# Antibody substitutions against the UPF0102 protein HKN18_11740

The target is the Paracoccaceae UPF0102 protein HKN18_11740, or a domain of it: MTGLANYHNGLAAEDAVELHYKRAGIEIFEERWRGAGGEIDLIGRDSDGLVFVEVKRSKTFARAAESLSRRQLSRIMLSAEDYVERMFPGQLVNMRIDLAMVDTSGQIKVLQNISIL

The starting antibody Fv: VH: EVQLVQSGAEVKKPGASVKVSCKASGYTKTISTIHWVRQAPGQGLEWIGIIRTDSGTPTYARKFQGRVTMTADTSTSTVYMELSSLRSEDTAVYYCARFDRMSSFKKAYWGQGTLVTVSS VL: DVQVTQSPSSLSASVGDRVTITCRSSQSLLEFYGISLLSWYLHKPGKAPQLLIYEATSRYSGVPDRFSGSGSGTDFTLTISSLQPEDFATYYCQQAGSGGSTFGQGTKVEIK

The two are predicted to dock like this:
């Protein structure tokens, strides 16, 4: 794949994930937001609170899940906390981090609340 | 268990400065934002400001701008709040607080409080 | 600055009574996608503040279900459905936004 093709494929995956969340009644209102730990692919909410989404594309869901390192999860958690402190200093809010996996057929599987250790 | 441990009580004269410390103990290294809140005798809670421990960047309530300085030492997991040009109405218990919001582990941690007495 | 004002400043009630405390914000607390960023605290002398309610209506972990929060925009309410002896304390609301945070002046709840 060329760099341009990879860029377009990444946009398609994030767009597909965004649509998947919207169909589940979850509103997405930020894309590619940069915080202290780096970029968060999607930010949204459902009736339970804020949802921070990492999108991984791979040939299989197992490979996509394996590609998320502890270091990357820590950086996403850092940026999510940064977002909330900027927007709502000193407030607790309900929030979670999800891993949205996209396979080569464009099918989507979501692992919810992956920050739990 | 996470604890915020503050420095001990202080007695100061008007015009002096006080520097209160807040050390996080009992947890692994994570980002934090430390809030400072005070309560004067017979008064309500008053928010003083925050400091981000990763950048050392503070934000102060307008009332305290020009008199408060917050700093962070990431190597010791300690933040400091310094209040200058002390007046008798600055007599209060000063608290630090941390709010962890990640996932299902939403926690509010408060220091034990530091009494600062300003008297002639 | 956003200010929040509590009512009443103090009240006396008996064990078992329903107690209602209100908090009014000088500006609408901007609801971020349906989230009202207002918290309620309980504070007893010699102890750090204890969080009761966050996001206007969400009960903090371990807080008894007799405590409930309601409201949005500018008007918020903390309700204690059946007052217990340990509920004698001062209660504070707190707002936050991008400009920082403010507390209400407090409501002292005394047991008759």

The site centres on a target helix carrying Glu81, Asp82, Glu85 and Arg86, and the following loop from Phe88 to Asn94. The heavy chain covers the helix, both chains grip the loop, and the light chain reaches neighbouring strands. Numbering runs sequentially along each chain, without an antibody scheme. All structures and effects on binding are a prediction model's plausible estimates, and none is measured.

## Candidate 1

Heavy-chain Asp54Gln is paired with light-chain Phe32Leu. The aspartate grazes target Ala36, while the phenylalanine rests against target Tyr83, Met87 and Phe88.

Predicted affinity is lower than for the starting design, which remains the reference. The complex cannot be placed reliably, so lost aromatic packing is only a possible cause.

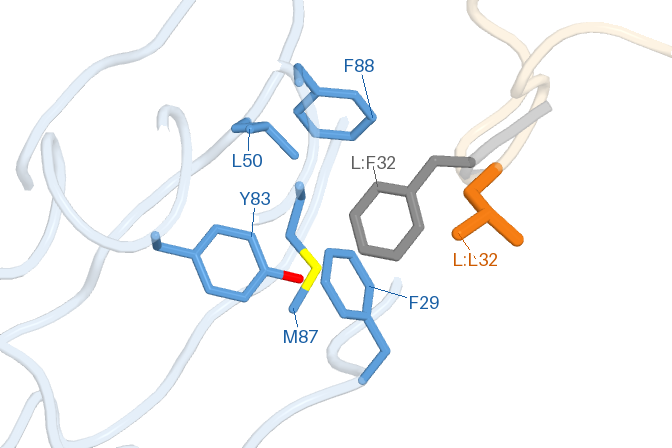
Light-chain Phe32Leu near target Tyr83, Met87 and Phe88, with the old side chain gray, the new one orange and target residues blue. Throughout, dashed lines are the polar contacts of just the one model drawn; the text counts only contacts that most of the models share.

## Candidate 2

The heavy chain takes Thr33Val, Arg52Tyr and Arg101Leu. Thr33 touches target Glu85, Arg52 pairs with target Asp82, and Arg101 forms salt bridges to target Glu81 and Glu85.

This candidate comes out far behind in the prediction. No dependable pose emerges; removing the salt bridges may be costly, but the substitutions cannot be judged separately.

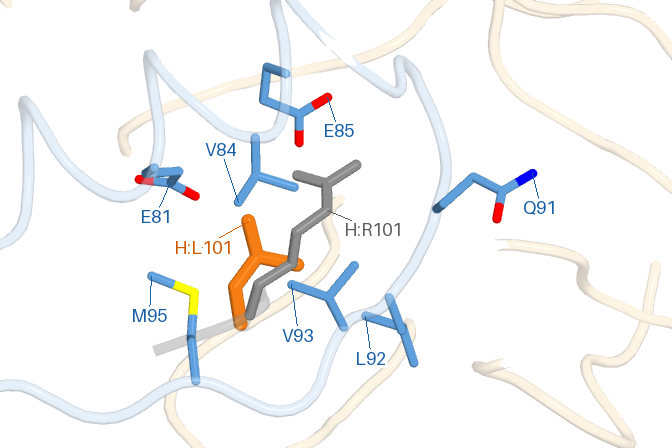
Heavy-chain Arg101Leu among target Glu81, Val84, Glu85 and Leu92.

## Candidate 3

Light-chain Ile35Asn and Ser39Leu alter CDR-L1, where the isoleucine contacts target Leu50 and the serine hydrogen-bonds to target Gln91.

The modelled interaction gets much weaker, and the pose is uncertain. Either a polar amide beside a hydrophobic residue or a bulky leucine replacing a hydrogen-bonding hydroxyl could be responsible.

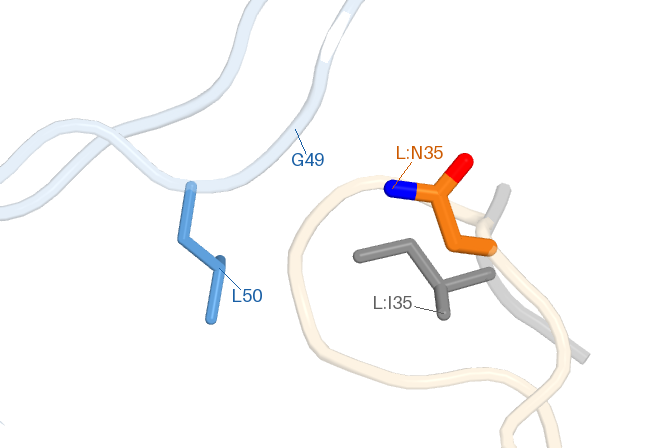
Light-chain Ile35Asn, overlaid on the reference pose, beside target Gly49 and Leu50.

## Candidate 4

Heavy-chain Arg52Tyr now appears alone. This CDR-H2 arginine makes a salt bridge with target Asp82 but also lies near the positive charge of target Arg86.

Predicted binding is greatly improved, and this becomes the reference. The tyrosine lies against target Glu85 and Arg86 and hydrogen-bonds to the Glu85 backbone. Relief of repulsion, together with the ring's packing, probably outweighs the lost salt bridge.

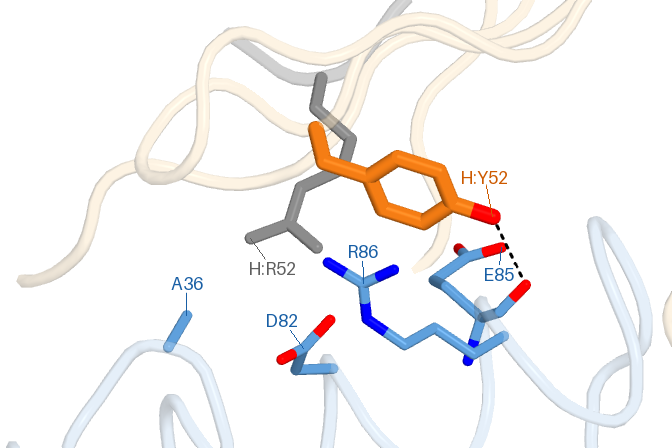
Heavy-chain Arg52Tyr with target Asp82, Glu85 and Arg86.

## Candidate 5

Heavy-chain Arg101Ser shortens a CDR-H3 side chain that bridges target Glu81 and Glu85, lies along Val84 and Met95, and hydrogen-bonds to the Gln91 backbone.

Predicted affinity is far lower. Serine bonds to the backbone of target Val93 and still touches Met95, and heavy-chain Arg98 picks up target Glu81. Apparently none of this replaces a long cation reaching both glutamates.

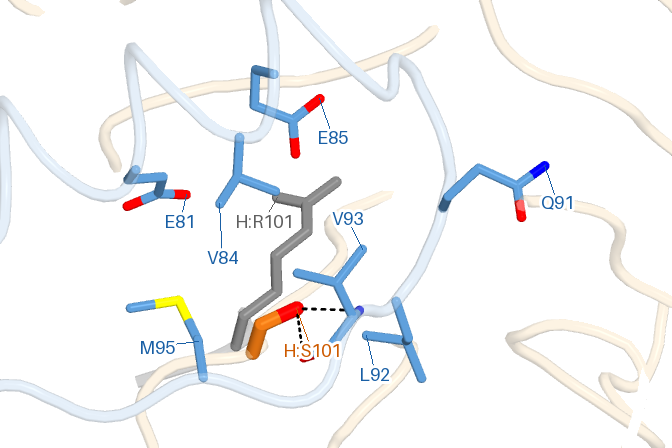
Heavy-chain Arg101Ser with target Glu81, Glu85, Val93 and Met95.

## Candidate 6

The light chain receives Ile35Leu and Gln94Ser. In the current reference, Ile35 leans on target Arg45, and the backbone of Gln94, in CDR-L3, bonds to target Gln91.

The pair is expected to enhance affinity, and both are carried forward. Leu35 settles against target Gly49 and Leu50, while Ser94 keeps the backbone bond. Leucine's shape may fit this patch better, although the smaller serine could also contribute.

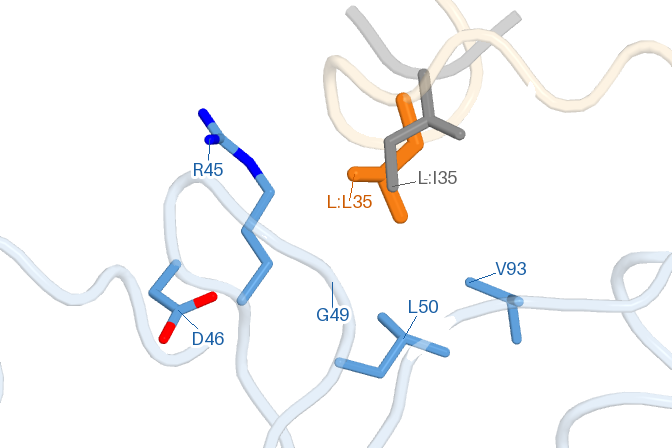
Light-chain Ile35Leu near target Arg45, Gly49 and Leu50.

## Candidate 7

Heavy-chain His35Gln, Tyr52Asp and Arg101Leu come together. The histidine bonds to target Glu85 and touches Pro89, the tyrosine covers target Glu85 and Arg86, and the arginine holds both target glutamates.

Predicted binding is sharply reduced. Gln35 bonds to the backbone of target Gly90, Asp52 finds no lasting partner, and Leu101 retains much of the packing without the salt bridges. Losing both the ring and the cation is a likely explanation, given candidates 4 and 5.

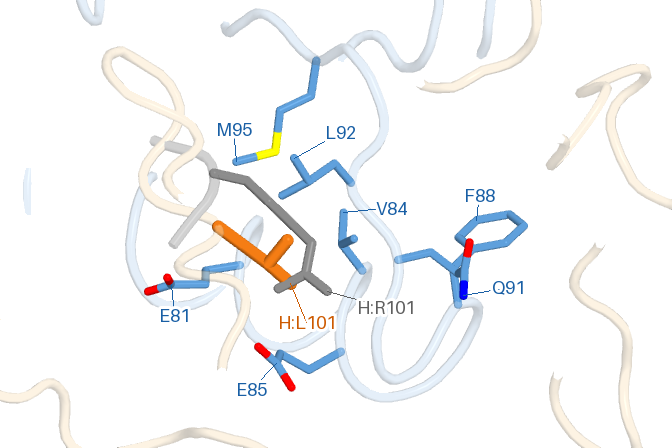
Heavy-chain Arg101Leu beside target Glu81, Val84, Glu85 and Leu92.

## Candidate 8

Light-chain Gly34Trp adds a large ring to CDR-L1, where the glycine only brushes target Arg45.

Predicted binding is essentially unchanged, and the reference keeps glycine. The tryptophan makes no consistent target contact, so its bulk seems to be tolerated but unused.

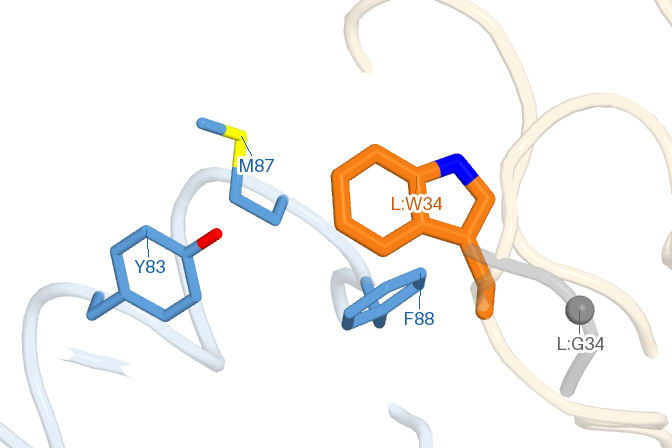
Light-chain Gly34Trp near target Tyr83, Met87 and Phe88, with the reference overlaid on the new pose.

## Candidate 9

Heavy-chain Ser55Asp in CDR-H2 accompanies Asp100Val and Phe105Asp in CDR-H3. Asp100 skims target Glu81 and Leu92; the other two have no stable target contact.

This candidate comes out ahead in the prediction, and all three substitutions enter the reference. Asp55 and its heavy-chain neighbour Asp54 now both form salt bridges with target Arg86, although Asp54 also approaches the negative target Asp82. Val100 remains marginal and Asp105 unengaged. Charge pairing is the most visible explanation, but no substitution is tested alone.

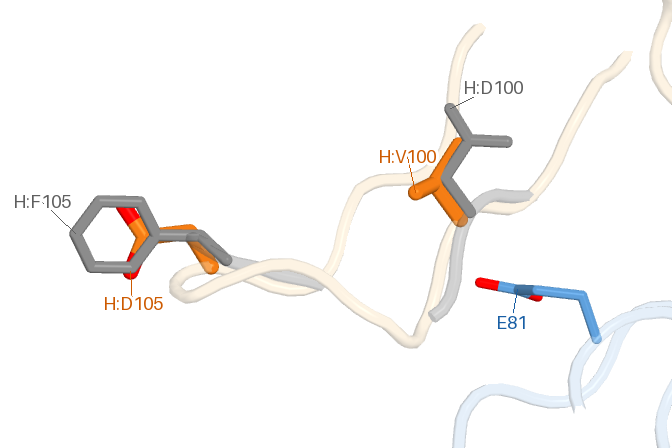
Heavy-chain Asp100Val and Phe105Asp with target Glu81.

## Candidate 10

Light-chain Tyr54Arg replaces a framework ring that sits against target Leu92.

The modelled interaction becomes far weaker. Arginine still touches target Leu92 and bonds to Asn94, but light-chain Glu55 loses a hydrogen bond to that asparagine, and some CDR-L1 packing shifts. A flat, neutral ring probably suits the leucine and its surroundings better than a flexible cation.

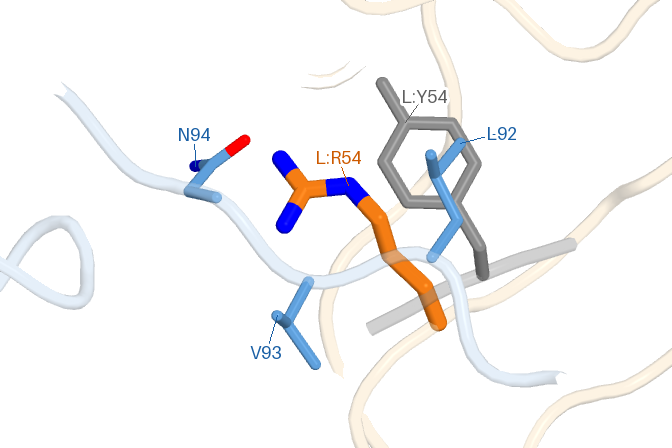
Light-chain Tyr54Arg beside target Leu92, Val93 and Asn94.

## Candidate 11

Heavy-chain Asp54Phe and Met102Lys join light-chain Tyr33Leu. The aspartate touches target Ala36 and pairs with Arg86. The methionine nestles among target Met77, Glu81, Met95 and Ile97, and the tyrosine contacts target Phe29 and Phe88.

Together they are expected to reduce affinity severely. Phe54 keeps only target Ala36, Lys102 scarcely reaches the target, and Leu33 preserves the tyrosine's contacts. Suspicion falls on the lost salt bridge and on presenting a charge to a largely hydrophobic patch.

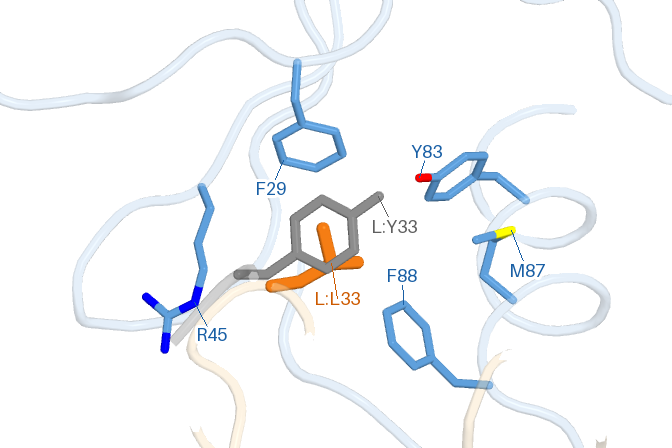
Light-chain Tyr33Leu with target Phe29, Arg45 and Phe88.

## Candidate 12

Light-chain Tyr33Leu is made by itself. Besides touching target Phe29 and Phe88, the tyrosine bonds through its backbone to target Arg45.

The candidate comes out about level in the prediction, so tyrosine stays. Leucine maintains these contacts, suggesting that the ring is dispensable and that candidate 11's loss stems from one or both heavy-chain substitutions.

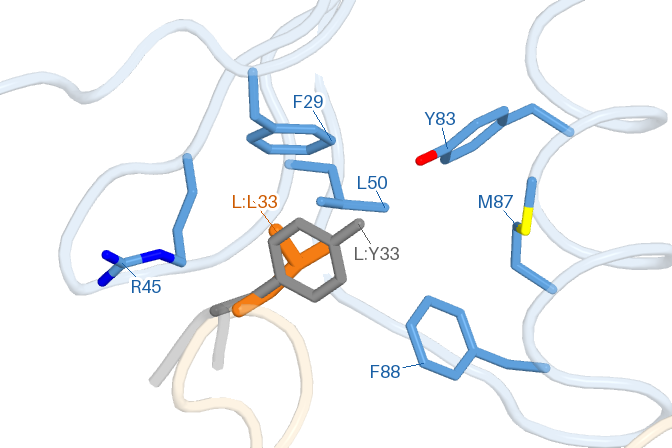
Light-chain Tyr33Leu amid target Phe29, Arg45, Leu50 and Phe88.

## Candidate 13

Light-chain Phe32Tyr adds a hydroxyl to a ring that, in this reference, no longer has a persistent target contact.

Predicted affinity is about the same, and the substitution is not kept. Tyrosine merely grazes target Phe88, presumably too lightly to matter.

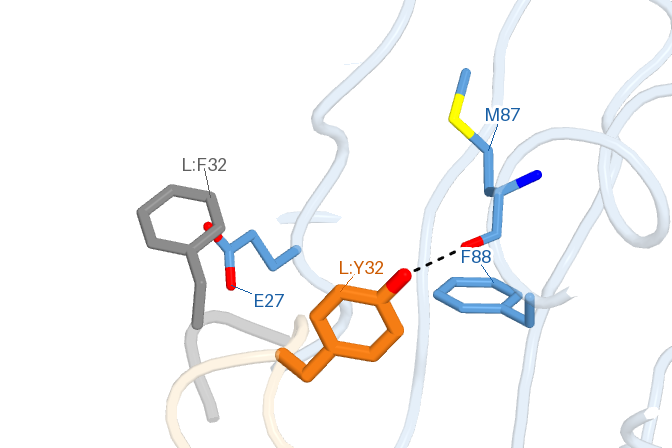
Light-chain Phe32Tyr near target Glu27, Met87 and Phe88.

## Candidate 14

Heavy-chain Asp55Trp and Lys107Leu are combined with light-chain Gln95Asp. Asp55 pairs with target Arg86, while the lysine and glutamine lightly touch target Leu92 and Gln91, respectively.

Predicted binding is reduced. Trp55 rests on target Ala36, and heavy-chain positions 54 and 55 both lose their salt bridges to target Arg86. The other substituted residues remain peripheral, making lost charge pairing the likeliest cause.

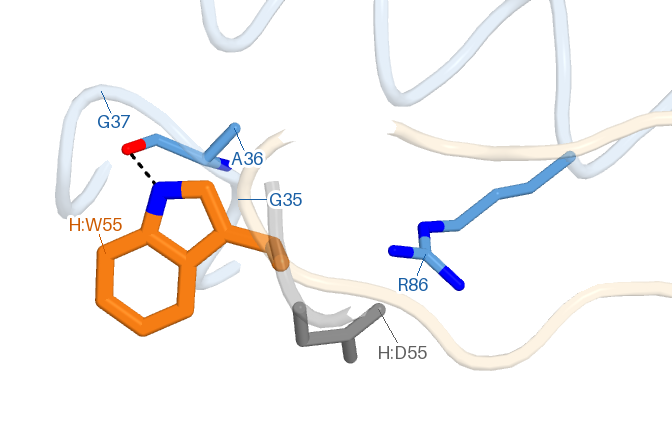
Heavy-chain Asp55Trp with target Ala36 and Arg86.

## What the target wants from a binder

The best design is candidate 9, with a confidently modelled interface and much higher predicted affinity than the start. It carries heavy-chain Arg52Tyr, Ser55Asp, Asp100Val and Phe105Asp, plus light-chain Ile35Leu and Gln94Ser.

Its sequence: VH: EVQLVQSGAEVKKPGASVKVSCKASGYTKTISTIHWVRQAPGQGLEWIGIIYTDDGTPTYARKFQGRVTMTADTSTSTVYMELSSLRSEDTAVYYCARFVRMSSDKKAYWGQGTLVTVSS VL: DVQVTQSPSSLSASVGDRVTITCRSSQSLLEFYGLSLLSWYLHKPGKAPQLLIYEATSRYSGVPDRFSGSGSGTDFTLTISSLQPEDFATYYCSQAGSGGSTFGQGTKVEIK

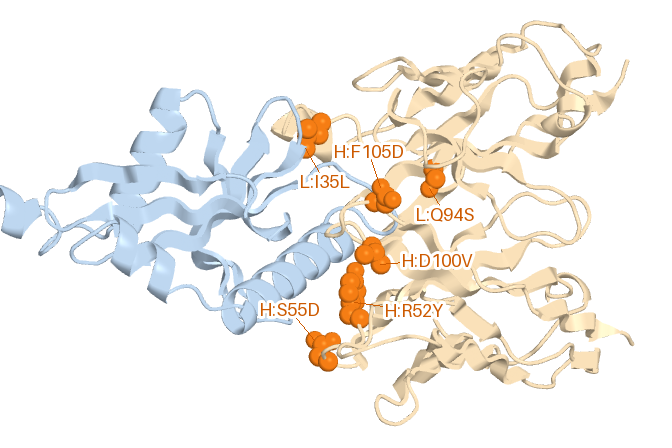
The final complex, with the target pale blue, the antibody pale orange and side chains that differ from the start as orange spheres.

Along the helix, the predictions favor heavy-chain Arg101 spanning target Glu81 and Glu85, and a neutral aromatic, heavy-chain Tyr52, against target Glu85 and Arg86. On the less direct evidence of combined substitutions, they also favor acidic heavy-chain residues 54 and 55 facing target Arg86, and hydrophobic heavy-chain Met102 among target Met77, Met95 and Ile97.

On the light chain, they favor Tyr54 against target Leu92 and, more tentatively, Leu35 beside target Leu50 and a small polar Ser39 at target Gln91. Light-chain positions 32, 33 and 34 accept tyrosine, leucine and tryptophan, respectively, without predicted gain.

The clearest things to avoid, by these predictions, are shortening heavy-chain Arg101 and placing arginine at heavy-chain 52 or light-chain 54. Removing the acids near target Arg86, or making the hydrophobic contacts polar, also looks unfavorable.